Fitting a minibinder to a Flavobacteriales ArsR-type domain

How can a small helical protein cover a largely nonpolar surface while accommodating the charged and polar groups scattered across it? That is the problem posed by this site on an HTH arsR-type domain-containing protein from a Flavobacteriales bacterium. Its helices expose leucine, isoleucine, valine and proline alongside lysine, arginine and histidine.

Target sequence: MANTNNPIIQSALLLKSIGHPIRVSIIIELSKHSSMTVTQLSNYLSIDQPIMSLHLAILRKQHIIKVKKDGKNSFYSIEDIAIKQIVNLVYNTRQ

Starting binder, 85 residues: EEEEEEEIEEEVLELLEKGDFDSFDKIMDKFLDAVEEGDKKKGKVITKASIKYAQENFGKKNKKQIFSAFAAIMSLAYALVEKMQ

Co-folded model of the target and the binder:
Amino acid sequence: MANTNNPIIQSALLLKSIGHPIRVSIIIELSKHSSMTVTQLSNYLSIDQPIMSLHLAILRKQHIIKVKKDGKNSFYSIEDIAIKQIVNLVYNTRQ
Amino acid sequence: EEEEEEEIEEEVLELLEKGDFDSFDKIMDKFLDAVEEGDKKKGKVITKASIKYAQENFGKKNKKQIFSAFAAIMSLAYALVEKMQ
Repeated sequence: MANTNNPIIQSALLLKSIGHPIRVSIIIELSKHSSMTVTQLSNYLSIDQPIMSLHLAILRKQHIIKVKKDGKNSFYSIEDIAIKQIVNLVYNTRQ
Repeated sequence: EEEEEEEIEEEVLELLEKGDFDSFDKIMDKFLDAVEEGDKKKGKVITKASIKYAQENFGKKNKKQIFSAFAAIMSLAYALVEKMQ
């Protein structure tokens, strides 16, 4: 756990984690669907699976998304509800 | 000081013009560095340049969703910088 006495730095780290079009798109899609596999996300966003896996790992390590194994598939879903709400709010106000 | 701010602004604009996925990570790294350094002016330059570029290109390019999402994130980043000492 990062021990910071500055919540502004923690907020900046969070904004960095979501300040990427691919990662914003992942969060939006996972908000629309209860869970998705790497294959589903890759196909939906037209992103190669190795690249998709990299961005999923970034979001998972930041505890924004979680993964649950079910047989041979890994299902990703939103873990951080506050981030889900923030991203959806700012994204939808642009529609 | 003004020359330094112009250099930072130019770097951010060049990254936004390039607009590939690595460019966004680089801009966010510059933003995080400014916050960690406590450099309010640098943080404002980075976020303002990003917002201005996105607004000027928001309705004119077929990358509307990408710029809309990034501009929104950078608007939150600007608000965060305003709270810095």

All structures here are computed, and each effect on binding is a judgement drawn from a prediction model's rating of the interface, with nothing measured.

At the start, binder helix 2 runs along the target from Ile8 to Arg23, with its Asp25 and Asp29 forming salt bridges to target Arg23 and Lys16, respectively. Binder helix 4 lies alongside and also reaches target Val24, Val90 and Tyr91. Every swap is in the binder, and each mutant is built from, and compared with, the best design so far.

1. F24N+L80V ranks lower than the starting design. In helix 2, Asn24 keeps contact with target Pro21 and adds His20, but offers a polar amide in place of a ring. In helix 4, the shorter Val80 gives up target Ile8 and Ala12 while gaining Leu15. Either swap may reduce hydrophobic burial, and neither is kept.

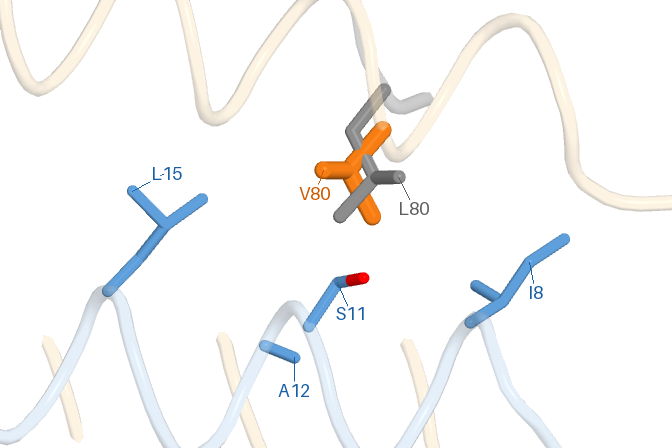
L80V, with the old side chain in gray, the new one in orange, and target Ile8, Ser11, Ala12 and Leu15 in blue. Throughout, dashed lines are the polar contacts of just the one model drawn; the description keeps to bonds found in a majority of the models.

2. D25N+L32F is inferior by the score. Neutral Asn25 loses the salt bridge to target Arg23, while Phe32 keeps the leucine's contacts and adds target Ile9. The missing charge pair is a plausible cause, although the bulkier ring could also fit poorly.

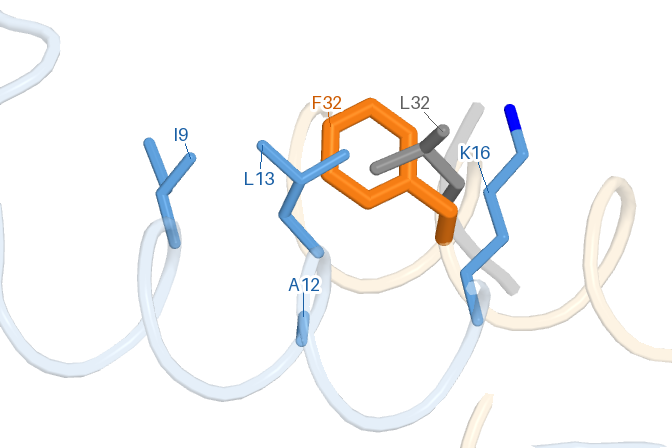
L32F beside target Ile9, Ala12, Leu13 and Lys16.

3. With F21D+E36M, the modelled interface improves. In helix 2, Phe21 lies against target His20, Pro21 and Ile22. Asp21 preserves its backbone hydrogen bond to target His20 and adds hydrogen bonds to His20 and His55, suggesting that a carboxylate suits these histidines. Met36 touches target Ile9 as the glutamate does, but without placing a charge beside it. Both swaps carry forward.

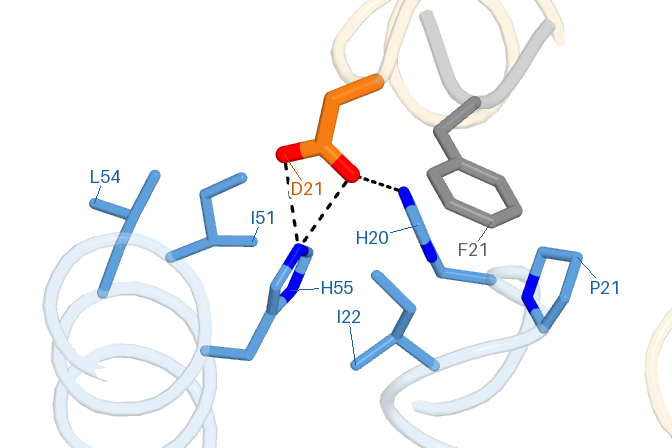
F21D among target His20, Pro21, Ile22 and His55.

4. I66F+A69Y is more likely to bind, by the model. In helix 4, Phe66 retains target Pro21 and adds His20. Where Ala69 reaches only target Val24 and Tyr91, Tyr69 also meets Ile18, Val87 and Val90 and hydrogen-bonds to the Ile18 backbone. It appears to fill a nonpolar hollow while satisfying its hydroxyl. Both swaps are kept, even though binder Asp21 loses its newly gained hydrogen bonds.

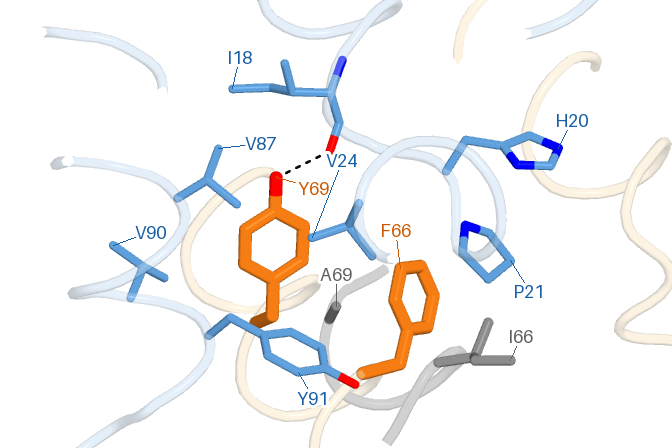
I66F+A69Y with target Ile18, His20, Pro21, Val24, Val87, Val90 and Tyr91.

5. E10K+D25E ranks far lower. The model cannot place this mutant reliably, so its contacts are unknown. Before the swaps, Glu10 in helix 1 has no lasting target contact, while Asp25 pairs with target Lys16 and Arg23. A longer acid might misalign those salt bridges, or the charge reversal might disturb the binder itself.

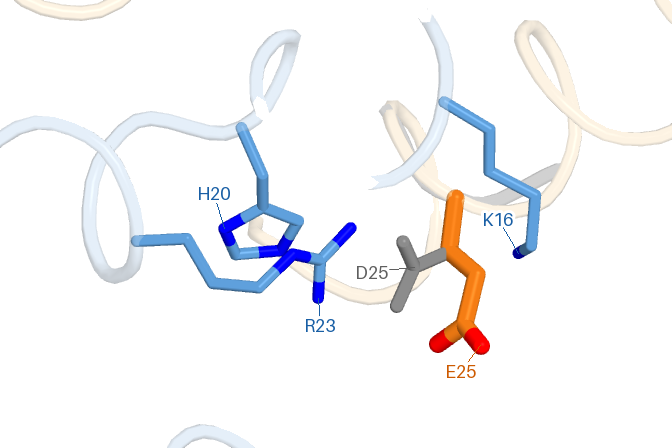
D25E overlaid on the earlier design's pose, near target Lys16, His20 and Arg23.

6. M28L+G43A is far inferior by the score, and its position on the target is uncertain. Met28 in helix 2 rests on target Leu15 and Lys16, whereas Gly43 in helix 3 makes no consistent target contact. Branching at the interface or an added methyl within the binder could be responsible, but this pair cannot separate them.

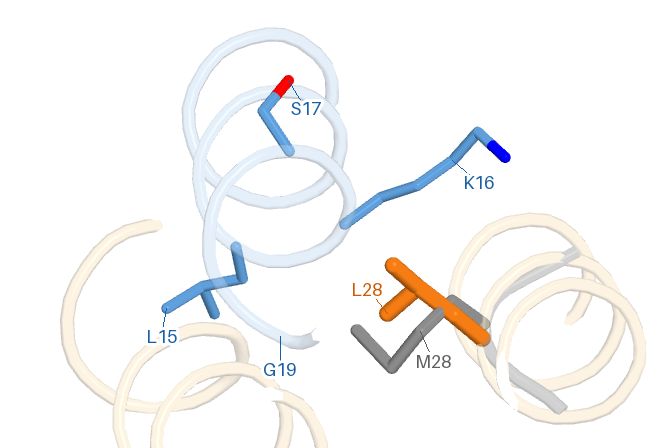
M28L superimposed on the earlier pose, with target Leu15, Lys16, Ser17 and Gly19.

7. F24I+M28L+K44F is much less likely to bind, by the model, and yields no dependable structure of the complex. Ile24 removes the ring that covers target Pro21, and Phe44 puts a hydrophobic group at a helix 3 position outside the interface. Leu28 recurs, but again with companions that could explain the loss.

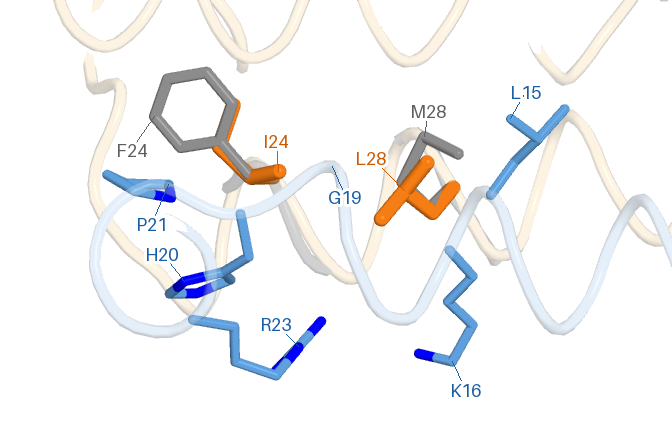
F24I and M28L laid onto the earlier pose, near target Leu15, Lys16, Gly19, His20 and Pro21.

8. With F66Q+I73Y, the modelled interface deteriorates sharply. Gln66 leaves target His20 and Pro21 for a hydrogen bond to the target Leu45 backbone. Tyr73 reaches beyond the isoleucine's contact with target Ile18 and bonds to the Leu15 backbone. However, the binder shifts, and its Tyr69 loses the bond to target Ile18. The new contacts seem to come at the expense of a better arrangement.

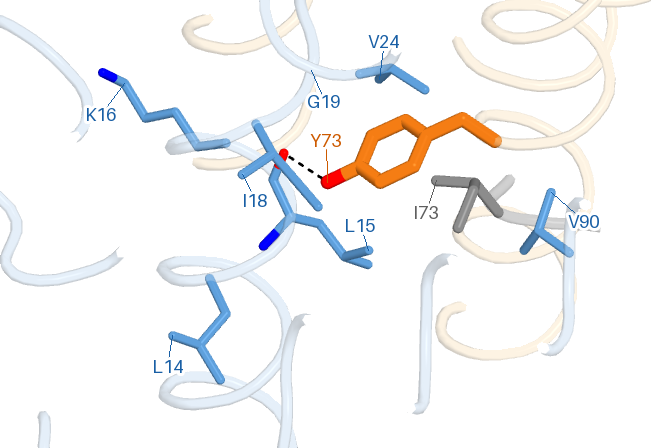
I73Y among target Leu15, Ile18, Gly19 and Val24.

9. Y69M+M84F ranks far below the best design so far. Met69 still reaches target Val24, Val87 and Val90, but loses Tyr91 and the hydrogen bond to Ile18. Loop residue 84 touches target Ile8 either way. The likelier cause is therefore position 69, where hydrophobicity alone may be insufficient.

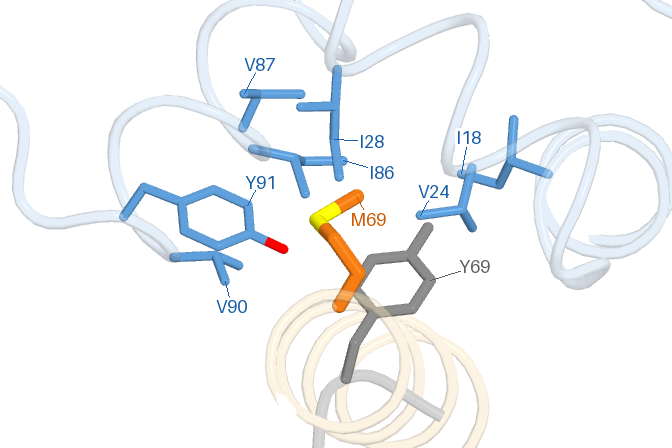
Y69M surrounded by target Ile18, Val24, Ile86, Val87, Val90 and Tyr91.

10. F31L+Q65N ranks about the same and is not adopted. Leu31 in helix 2 loses the phenylalanine's contact with target Ala12. In helix 4, Asn65 trades hydrogen bonds with target Tyr91 and Asn92 for one with Gln95. Both positions seem tolerant, unless the two effects cancel.

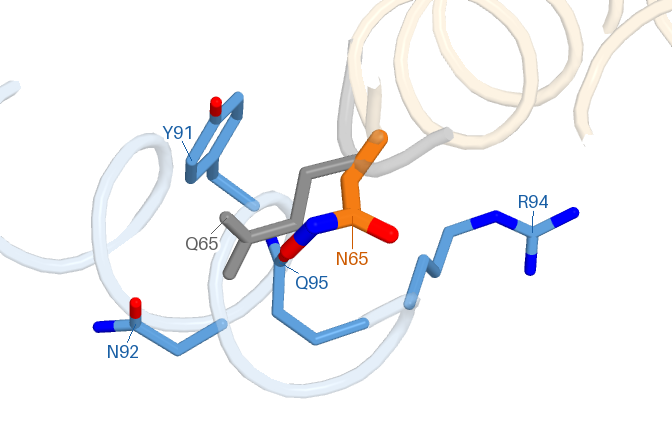
Q65N beside target Tyr91, Asn92, Arg94 and Gln95.

11. D25T+L80Y is markedly inferior by the score, with no trustworthy placement on the target. Threonine cannot replace the aspartate's salt bridges to target Lys16 and Arg23. Tyrosine may also be too large for the leucine's seat against target Ile8, Ser11 and Ala12.

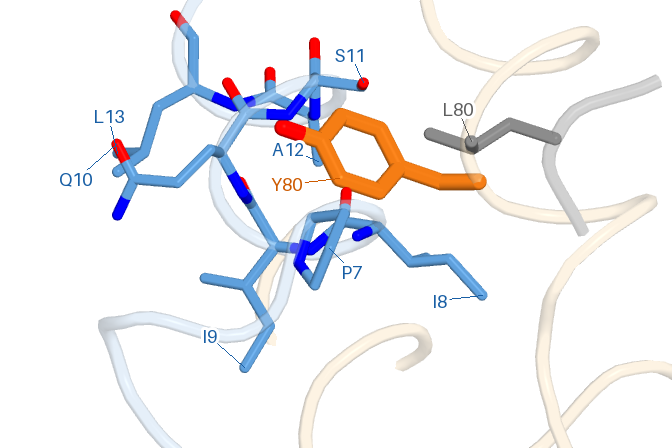
L80Y overlaid on the earlier pose, beside target Ile8, Ser11 and Ala12.

12. M28L+Q65P+S68G ranks higher, and all three swaps carry forward. Leu28 keeps target Lys16 and exchanges Leu15 for Gly19 and His20. Pro65 gives up the glutamine's hydrogen bonds. Where Ser68 only grazes target Thr93, Gly68 forms a backbone hydrogen bond to target Arg94, which binder Ala72 now also touches. Proline and glycine may reshape this part of helix 4 to receive the target's tail. Leu28 is evidently acceptable here, so the losses in mutants 6 and 7 probably depend on the accompanying swaps or the surrounding sequence.

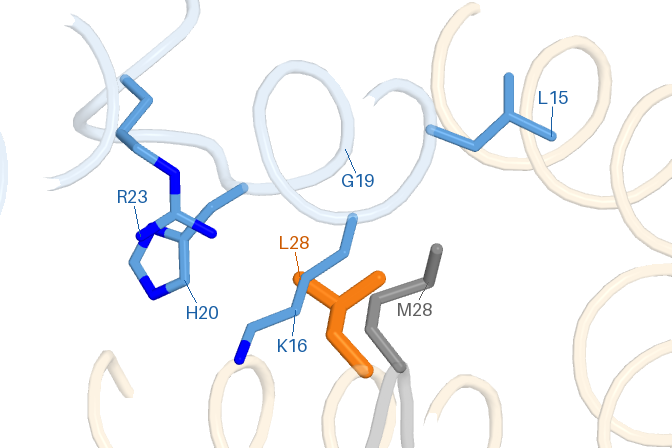
M28L with target Leu15, Lys16, Gly19, His20 and Arg23.

13. L28F+F66D is less likely to bind, by the model. Phe28 gains target Leu15 but loses His20. Asp66 touches only target Tyr91, abandoning the patch of Gly19, His20, Pro21 and Val24 that Phe66 covers. Uncovering this largely nonpolar patch is a plausible cost.

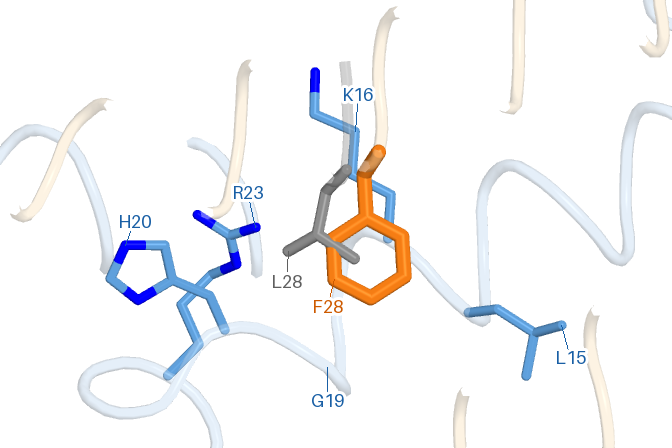
L28F against target Leu15, Lys16, Gly19 and His20.

14. Under L28Q+F58S+Y69N, the modelled interface deteriorates greatly. Gln28 loses target His20, and loop residue Ser58 lets go of target Arg94 and Gln95. Of the tyrosine's target partners, Asn69 keeps only Val24. All three swaps replace hydrophobic surface with polar groups, so the blame may be shared.

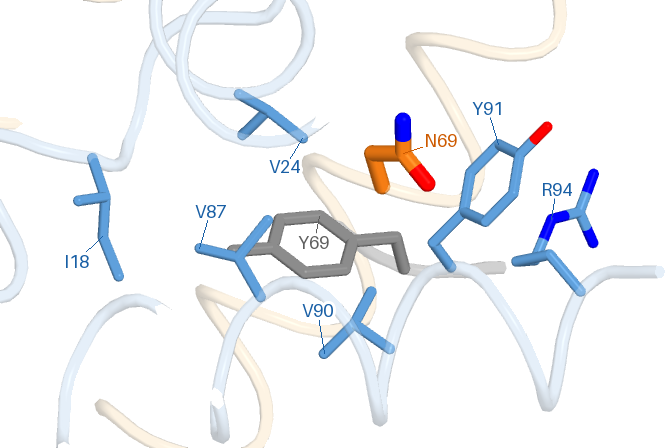
Y69N with target Ile18, Val24, Val87, Val90 and Tyr91.

15. L28A+F31N+K83M ranks much lower, and the model finds no convincing way to seat it. Ala28 shortens the side chain lying over target Lys16, Gly19 and His20, while Asn31 replaces a ring against target Ala12 and Leu15. Lys83 only brushes target Ile8, so thinning the nonpolar face of helix 2 is the likelier explanation.

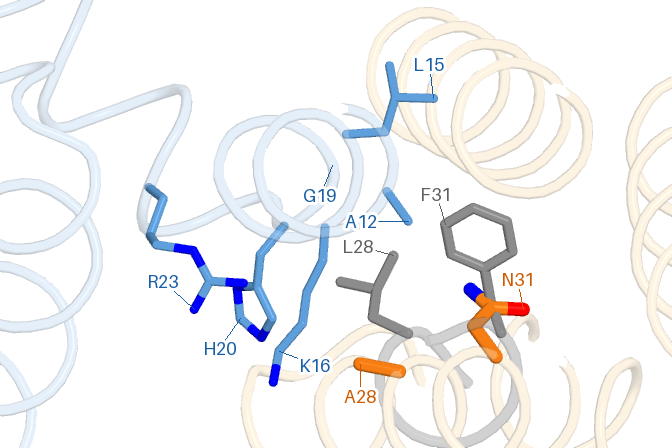
L28A and F31N placed on the earlier pose, near target Ala12, Leu15, Lys16, Gly19 and His20.

16. F24L+F66D is far less likely to bind, by the model. Leu24 keeps target Pro21 but loses His20, and Asp66 merely skims target Arg94 and Gln95. Binder Asp21 also loses its hold on target His20 and Ile22. The two phenylalanines may work together to secure this region.

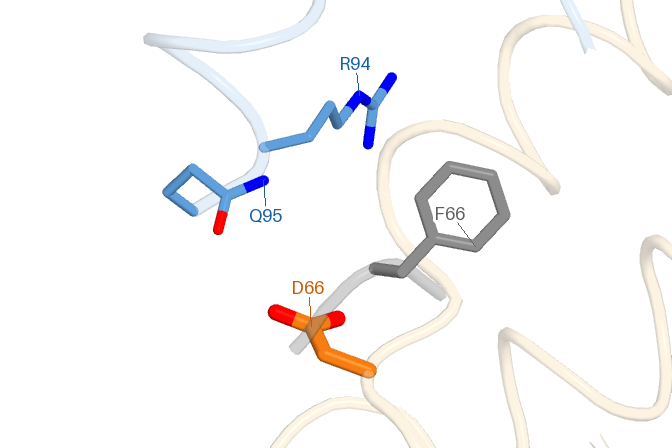
F66D near target Arg94 and Gln95, with the old binder laid onto the new pose.

17. F31W+M36Q is about level by the score and is not kept. Trp31 touches target Ala12 and Leu15 just as phenylalanine does, and Gln36 still meets target Ile9. Binder Leu32 and Val35 shed some contacts, apparently at little net cost.

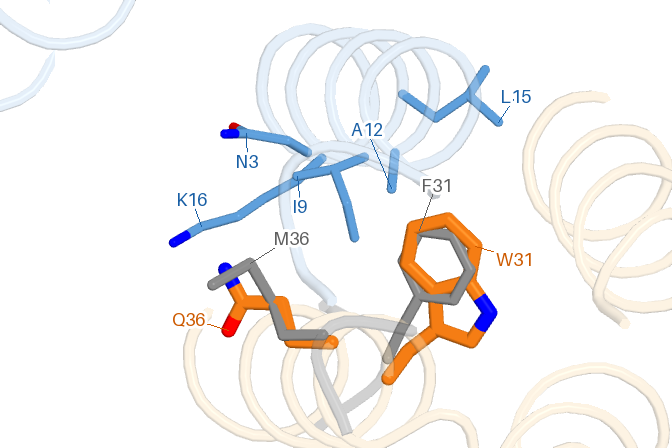
F31W+M36Q beside target Ile9, Ala12, Leu15 and Lys16.

The best design overall is mutant 12, which carries F21D+M28L+E36M+Q65P+I66F+S68G+A69Y. It ranks far higher than the start, and its interface is predicted with confidence.

Final sequence: EEEEEEEIEEEVLELLEKGDDDSFDKILDKFLDAVMEGDKKKGKVITKASIKYAQENFGKKNKKPFFGYFAAIMSLAYALVEKMQ

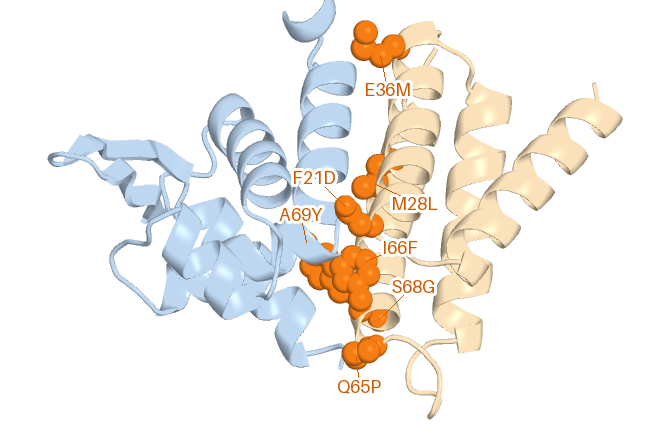
The final complex, with the target in pale blue, the binder in pale orange and the side chains that differ from the start as orange spheres.

For this target, the predictions favor aromatic side chains in two places. Binder Tyr69 sits among target Val24, Val87, Val90 and Tyr91 while hydrogen-bonding to the Ile18 backbone, and binder Phe24 and Phe66 cover target His20 and Pro21. Medium-sized nonpolar residues at binder positions 28, 32, 35, 73, 76 and 80 line the target from Ile8 to His20.

Around that core, the favored design places Asp21 by target His20, Asp29 against target Lys16, and Phe58 and Gly68 by target Arg94. Binder Asp25 also seems worth keeping: it has no steady contact in the final model, yet every mutant replacing it ranks lower. Binder positions 36 and 65 appear more permissive, as does 31 while it stays hydrophobic.

The predictions disfavor smaller or more polar replacements for the binder's rings at 24, 66 and 69, and new aromatic bulk at 28, 32, 73 or 80. Because every mutant combines swaps, each of these single-position preferences remains an inference.